# Tuning a nanobody against Alteribacter thioredoxin

The target was thioredoxin from Alteribacter. Every structure and binding effect described here is a computed prediction, not a measurement.

Target sequence: MIECSNEENLIKGIEQNKAIVYFYTPMCGTCALANRFLEMTEPLVEENITIYKSNIAFFPTISRAFKVESVPCAVFIEDGKPVEKMYAFQSVTNVYEQIRLFSNRRDTS

Starting nanobody: QVQLVESGGGLVQAGGSLRLSCAASGFTESIYHIAWYRQAPGKEREWVAAINWRTGKTKYADSVKGRFTISRDNAKNTVYLQMNSLKPEDTAVYYCYVLASRNYWGQGTQVTVSA

Structure prediction before any mutation:
Amino acid sequence: MIECSNEENLIKGIEQNKAIVYFYTPMCGTCALANRFLEMTEPLVEENITIYKSNIAFFPTISRAFKVESVPCAVFIEDGKPVEKMYAFQSVTNVYEQIRLFSNRRDTS
Amino acid sequence: QVQLVESGGGLVQAGGSLRLSCAASGFTESIYHIAWYRQAPGKEREWVAAINWRTGKTKYADSVKGRFTISRDNAKNTVYLQMNSLKPEDTAVYYCYVLASRNYWGQGTQVTVSA
């Protein structure tokens, strides 16, 4: 995963790629587990997806624009737009299946 | 009963080669991926290589590309990791991992590369 600490760099990254932005805080106990699930899943998913890891405290504008209500949260992004959000990570297999469904998603516009 | 059995670890000099095996048995569910992970003392477990079970597509961590090759023998339900040009930094316990409806880990096999 790519750690982001700057909104400008994150915005540039998600505009150019099919992406996932994982929002967390250091004080969130369940975020450690979500992070592990994403780390184990990332090498197993399609190479055209970039996963960003973002401490939400440094991303007030973009997290508000994406309507992120709590952490941990994975925001699924296509063409710079959020298309899905996941709050319940559950397991490595569930995260894998959600990312696989996202990678196969077709834009109808 | 699902079983993952790793073998082929050992002590080798730098520049040498080892071939790890992971024999998978007892699976009644569809397998998504089989992968190798490793853990050096005092470090986090890290991904090394994976094979997509349905397509045969392989992926490697940057640190092992060109040196390691993951392969499979479907007749034996076995996955191999051919490790060439070994370095002391490759010293770790190597774990077989299966991603299916559940997650399965092998017991690990020690690889030690001496300078």
């Amino acid at each position: 995963m790519i750690e982001c600490s700057n909104e400008e760099n994150l915005i540039k990254g998600i505009e150019q790629n099919k992406a996932i932005v994982y929002f967390y805080t250091p004080m969130c106990g369940t975020c450690a587990l979500a992070n592990r699930f994403l780390e184990m899943t990332e090498p197993l998913v399609e190479e055209n997806i970039t996963i960003y890891k973002s401490n939400i405290a440094f991303f007030p504008t973009i997290s508000r624009a994406f309507k992120v209500e709590s952490v941990p949260c994975a925001v699924f992004i296509e063409d710079g737009k959020p298309v899905e959000k996941m709050y319940a990570f559950q397991s490595v297999t569930n995260v894998y299946e959600q990312i696989r469904l996202f990678s196969n998603r077709r834009d109808t516009s | 009963q699902v079983q993952l059995v790793e073998s082929g670890g050992g002590l080798v000099q730098a520049g040498g080669s080892l071939r790890l095996s992971c024999a998978a048995s007892g699976f009644t569910e569809s397998i998504y991926h089989i992968a190798w992970y490793r853990q050096a003392p005092g470090k986090e477990r890290e991904w090394v290589a994976a094979i997509n079970w349905r397509t045969g597509k392989t992926k490697y961590a940057d640190s092992v590309k060109g040196r390691f090759t993951i392969s499979r023998d479907n007749a034996k339900n076995t996955v191999y990791l051919q490790m060439n040009s070994l370095k002391p930094e490759d010293t770790a316990v190597y774990y077989c991992y299966v991603l299916a409806s559940r997650n399965y880990w092998g017991q690990g096999t020690q690889v030690t590369v001496s300078a």

The nanobody began against a largely helical patch of the target. Its CDR1 residues Y32 and H33 met target Y96, while CDR3 lay across target M40, V92, T93 and Y96. K59 in CDR2 hydrogen-bonded to the target backbone, and framework residues Y37, W47 and W105 reached target M40 and P43.

Each design changed one nanobody residue in the baseline, the best design up to that point. Numbering runs sequentially along each chain, without an antibody scheme.

## 1. N103D

N103D, in CDR3, was favored by the calculation and became the baseline. Aspartate rested against target V92 just as asparagine had. The mutation added a negative charge with little change in shape, but the contacts did not reveal why that helped.

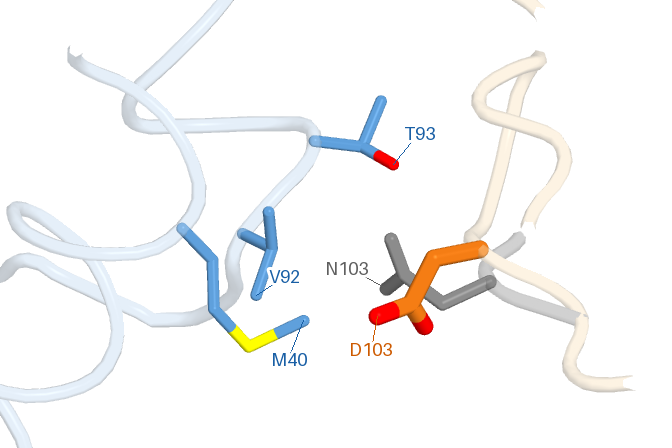
N103D near target M40, V92 and T93, with the old side chain gray, the new one orange and target residues blue. These views use one predicted model apiece and draw its polar contacts as dashes; a bond that most other predictions lack is treated as absent in the text.

## 2. Y32N

With Y32N in CDR1, predicted affinity decreased sharply. Tyrosine had packed against target Y96 and E97 and hydrogen-bonded to E97, whereas asparagine only grazed Y96. The backbone hydrogen bond from nanobody A100 to target T93 also disappeared. Asparagine was probably too short to replace either the ring or its hydroxyl.

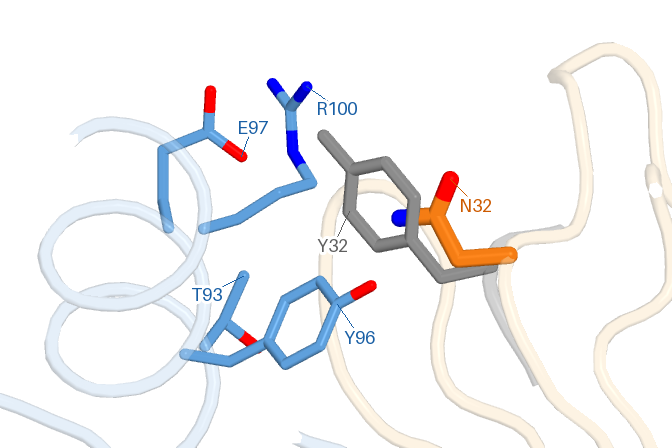
Y32N beside target T93, Y96, E97 and R100.

## 3. Y97H

Y97H, at the base of CDR3, left predicted affinity about the same, so tyrosine stayed. The smaller ring still lay against target M40, apparently an adequate substitute. Nanobody H33 lost its hydrogen bond to the backbone of target L44 at no evident net cost.

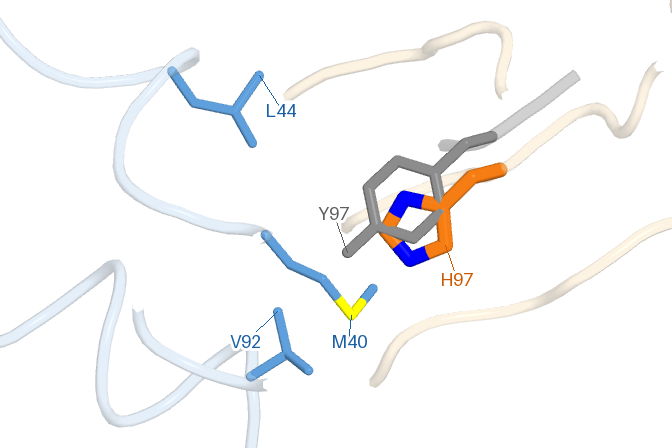
Y97H with target M40, L44 and V92.

## 4. H33F

The CDR1 mutation H33F was expected to reduce affinity. In the baseline, histidine packed against target L44 and Y96 and hydrogen-bonded to both Y96 and the L44 backbone. Phenylalanine kept the packing but has no polar ring atom, so both bonds vanished, a plausible source of the penalty. Nanobody D103 also slipped off target V92.

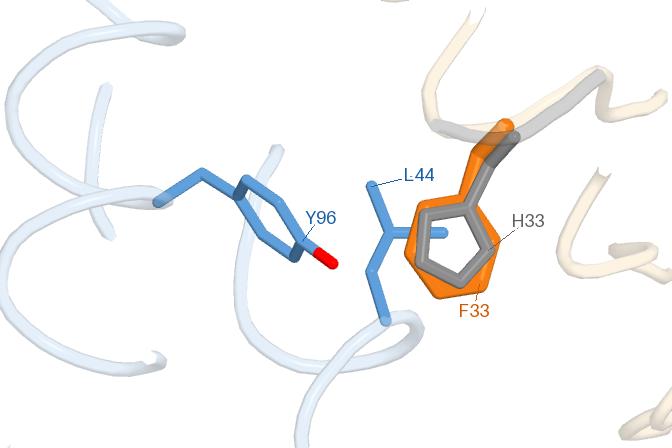
H33F next to target L44 and Y96.

## 5. S101N

The calculation disfavored S101N in CDR3. Serine had only brushed target T93, while the new residue hydrogen-bonded to it through its backbone. Meanwhile, nanobody H33 lost its bond to the target L44 backbone. That same loss had been tolerated in design 3, so the contacts did not fully explain the decline.

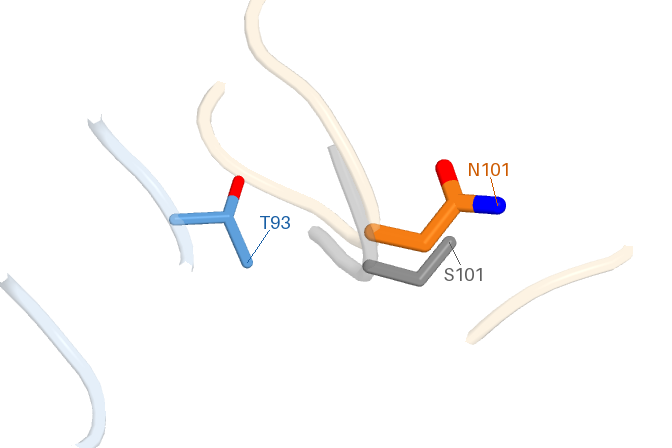
S101N alongside target T93.

## 6. D103A

D103A was strongly disfavored by the calculation. Aspartate had leaned on target V92, but the alanine design could not be placed reliably on the target. Cutting back to a methyl group may have removed polar interactions that supported CDR3.

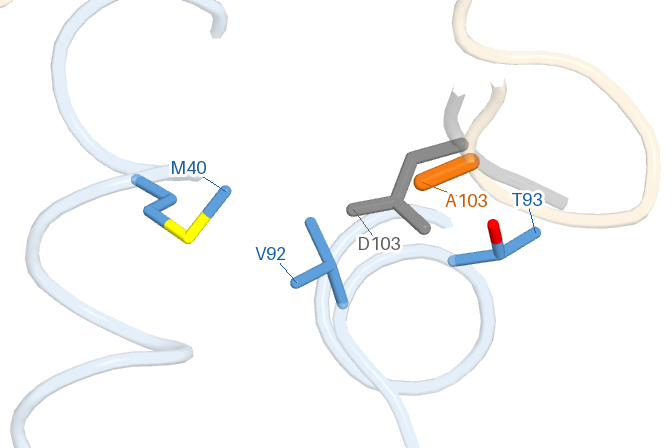
D103A near target M40, V92 and T93.

## 7. L99W

Predicted affinity fell steeply with L99W in CDR3. Leucine had nestled among target L44, T93 and Y96, and with tryptophan no dependable binding arrangement emerged. The rigid double ring was probably too large for a space that leucine already fitted.

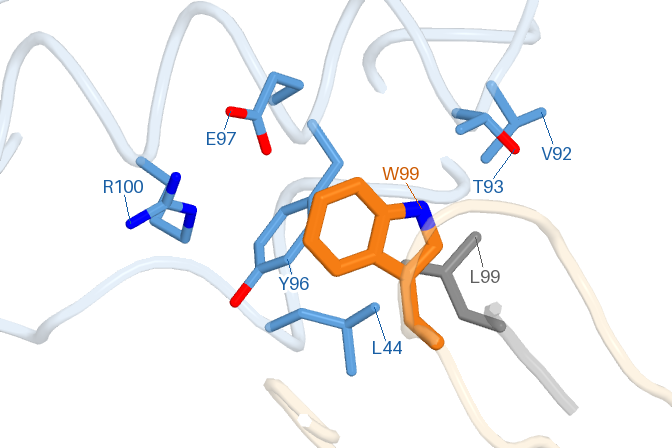
L99W among target L44, V92, T93, Y96, E97 and R100.

## 8. H33W

H33W was expected to enhance affinity and joined N103D in the baseline. Like histidine, tryptophan packed against target L44 and Y96 and hydrogen-bonded to Y96. The bond to the L44 backbone was lost, as was nanobody D103's packing on target V92.

Both losses had also occurred with phenylalanine. Tryptophan's advantage therefore probably came from its broader surface, its ring NH available to bond with Y96, or both.

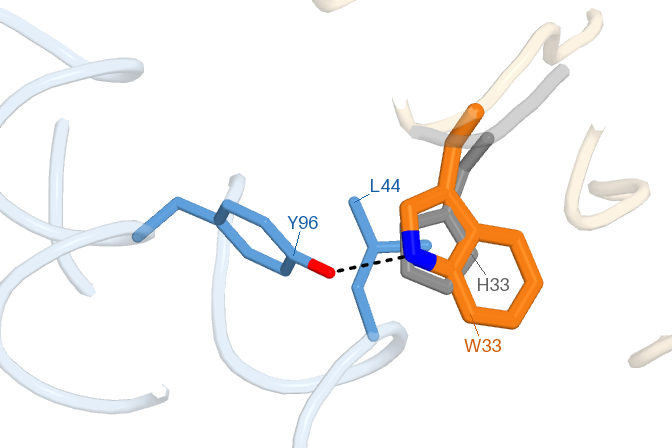
H33W next to target L44 and Y96.

## 9. A100V

A100V, in CDR3, was expected to reduce affinity greatly. Alanine had hydrogen-bonded to target T93 through its backbone, and the valine design had no trustworthy placement. Valine branches close to the main chain and may have disturbed the loop shape that presented this bond.

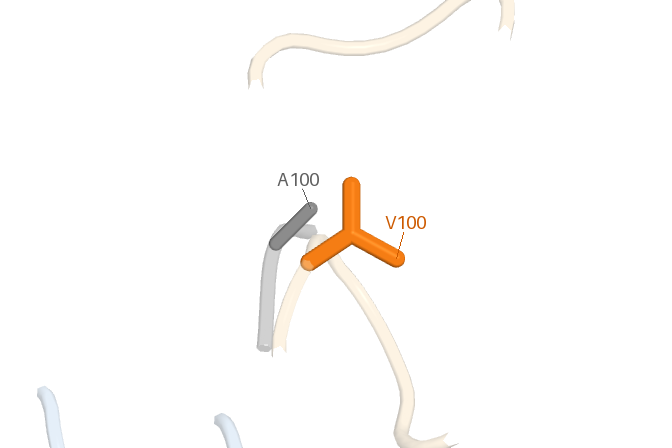
A close-up of A100V, with no target residue near enough to draw.

## 10. S101R

Predicted affinity was essentially unchanged by S101R, and serine was retained. Arginine, like serine, only skimmed target T93, suggesting that its extra length and charge found no partner. Elsewhere, nanobody R54 came near the similarly positive target R100 without an apparent net penalty.

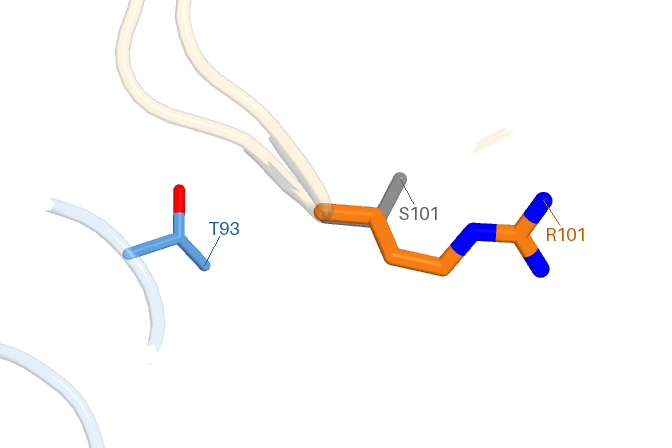
S101R alongside target T93.

## 11. L99I

The calculation heavily disfavored L99I. In this baseline, leucine packed against target V92, T93 and Y96, but isoleucine made only glancing contact with L44, T93 and Y96. Nanobody A100 lost its bond to T93, and a hydrogen bond from nanobody Y37 to the target M40 backbone did not compensate. Since the two side chains are isomers, the position of the branch seemed to matter as well as size.

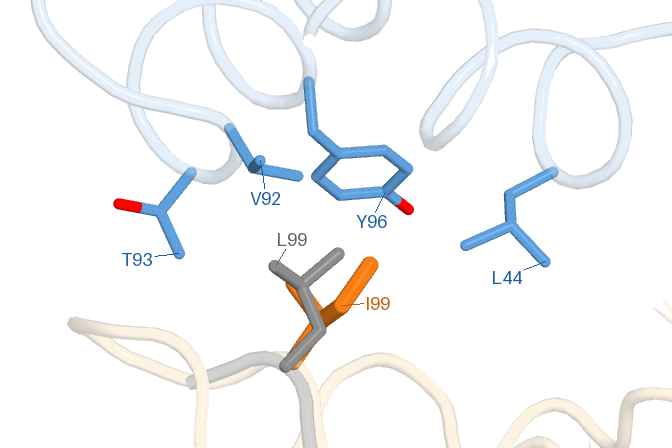
L99I among target L44, V92, T93 and Y96.

## 12. I34V

I34V, in CDR1, made little difference to predicted affinity and was not carried forward. Neither residue kept steady contact with the target, consistent with a conservative trim outside the binding surface.

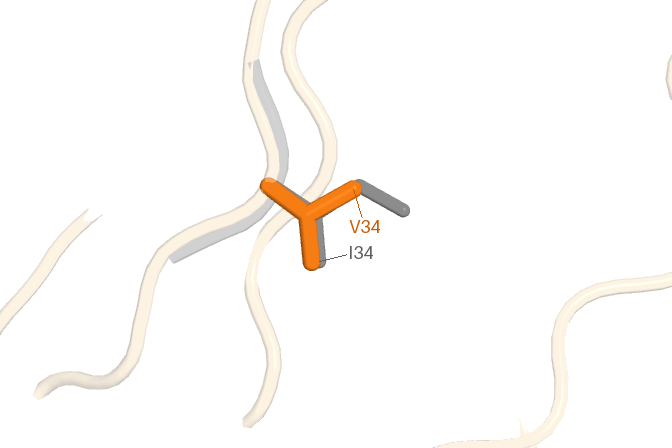
A close-up of I34V, with no target residue in drawing range.

## 13. D103Y

D103Y brought a large decrease in predicted affinity. Aspartate now only lightly touched target M40, V92 and T93, yet replacing it with tyrosine left the binding arrangement uncertain. Together with the alanine result, this suggested a need for a compact polar side chain, perhaps to maintain the loop's shape.

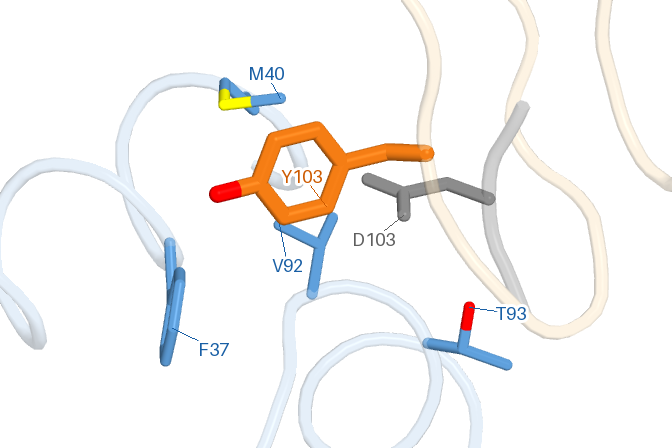
D103Y near target F37, M40, V92 and T93.

## 14. Y97W

Predicted affinity increased with Y97W, which entered the baseline alongside H33W and N103D. Tyrosine had packed only against target M40, whereas tryptophan spanned M40, L44 and V92. Nanobody D103 also settled back against V92. The larger ring likely covered a hydrophobic patch that tyrosine and histidine had only partly reached.

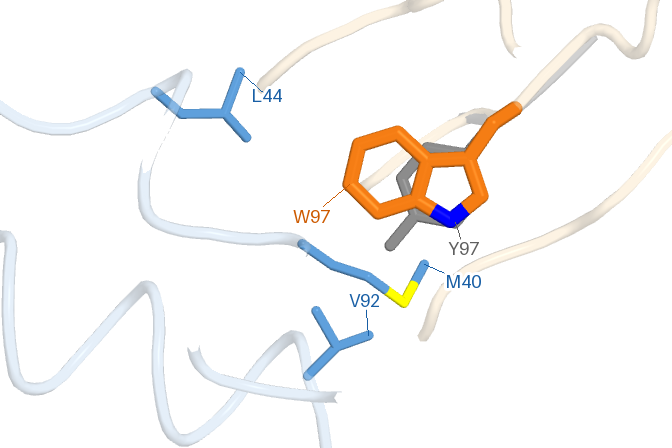
Y97W with target M40, L44 and V92.

## 15. K59D

K59D, in CDR2, was expected to cut affinity severely. Lysine had hydrogen-bonded to the backbone of target P43 and V45, and the aspartate design found no convincing position on the target. Backbone carbonyls need a hydrogen-bond donor, and the short, negative aspartate presumably could not fill that role.

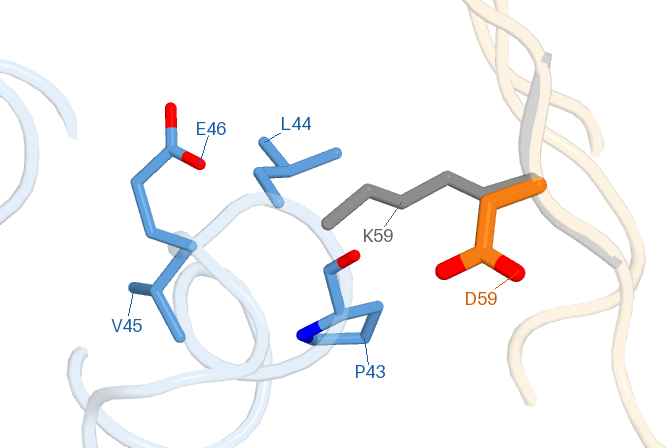
K59D laid onto the earlier design's pose, beside target P43, L44, V45 and E46.

## 16. W33I

W33I was strongly disfavored by the calculation. Isoleucine still packed against target L44 and Y96 but lost tryptophan's hydrogen bond to Y96. New contacts with target T93, through nanobody Y32 packing and an S101 backbone hydrogen bond, did not make up the difference. As with phenylalanine, hydrophobic contact alone appeared insufficient here.

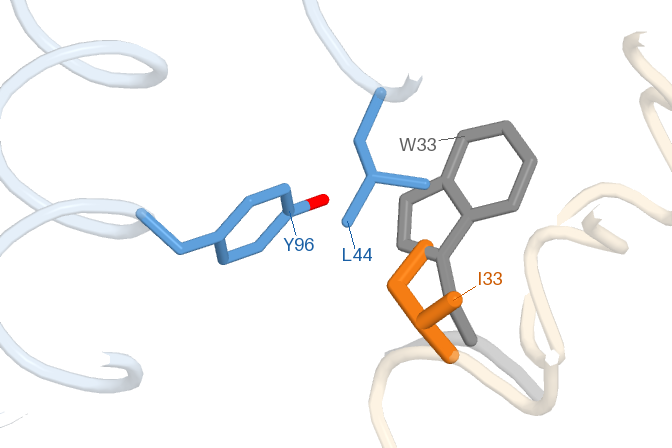
W33I next to target L44 and Y96.

## What this target wants

The best design carried H33W, Y97W and N103D. Its interface was modelled with confidence, and its predicted affinity was far higher than at the start.

Final nanobody: QVQLVESGGGLVQAGGSLRLSCAASGFTESIYWIAWYRQAPGKEREWVAAINWRTGKTKYADSVKGRFTISRDNAKNTVYLQMNSLKPEDTAVYYCWVLASRDYWGQGTQVTVSA

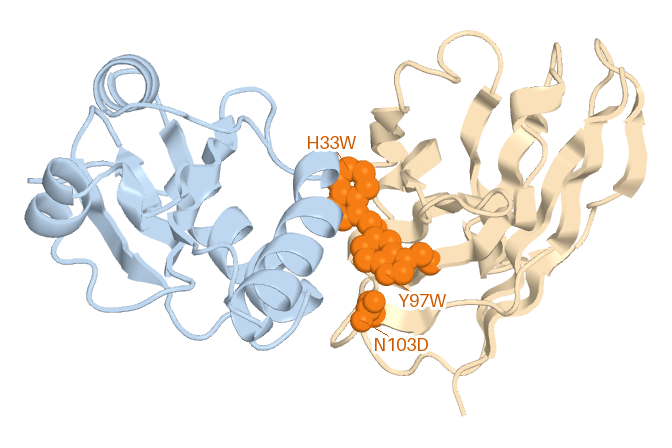
The final complex, with the target pale blue, the nanobody pale orange and the mutated side chains as orange spheres.

The predictions favor broad aromatic coverage of the target's hydrophobic residues: nanobody W97 across M40, L44 and V92, and W33 against L44 and Y96. Position 33 appears to need a ring that can also hydrogen-bond to Y96. Framework W47 and W105 flank these contacts on target P43 and M40, though neither was varied.

The calculations also favor keeping nanobody Y32 for its packing and its bond to target E97, and a long donor, K59, for the backbone of target P43 and V45. In CDR3 they prefer leucine at 99 against target V92, T93 and Y96, a small alanine at 100 with its backbone bonded to T93, and a compact, polar aspartate at 103.

The changes to avoid, by these predictions, are extra bulk or branching near the backbone at nanobody positions 99 and 100, alanine or a large ring at 103, purely hydrophobic residues at 33, a short side chain at 32 and an acid at 59. The mutations tried at 34 and 101 offered no predicted gain.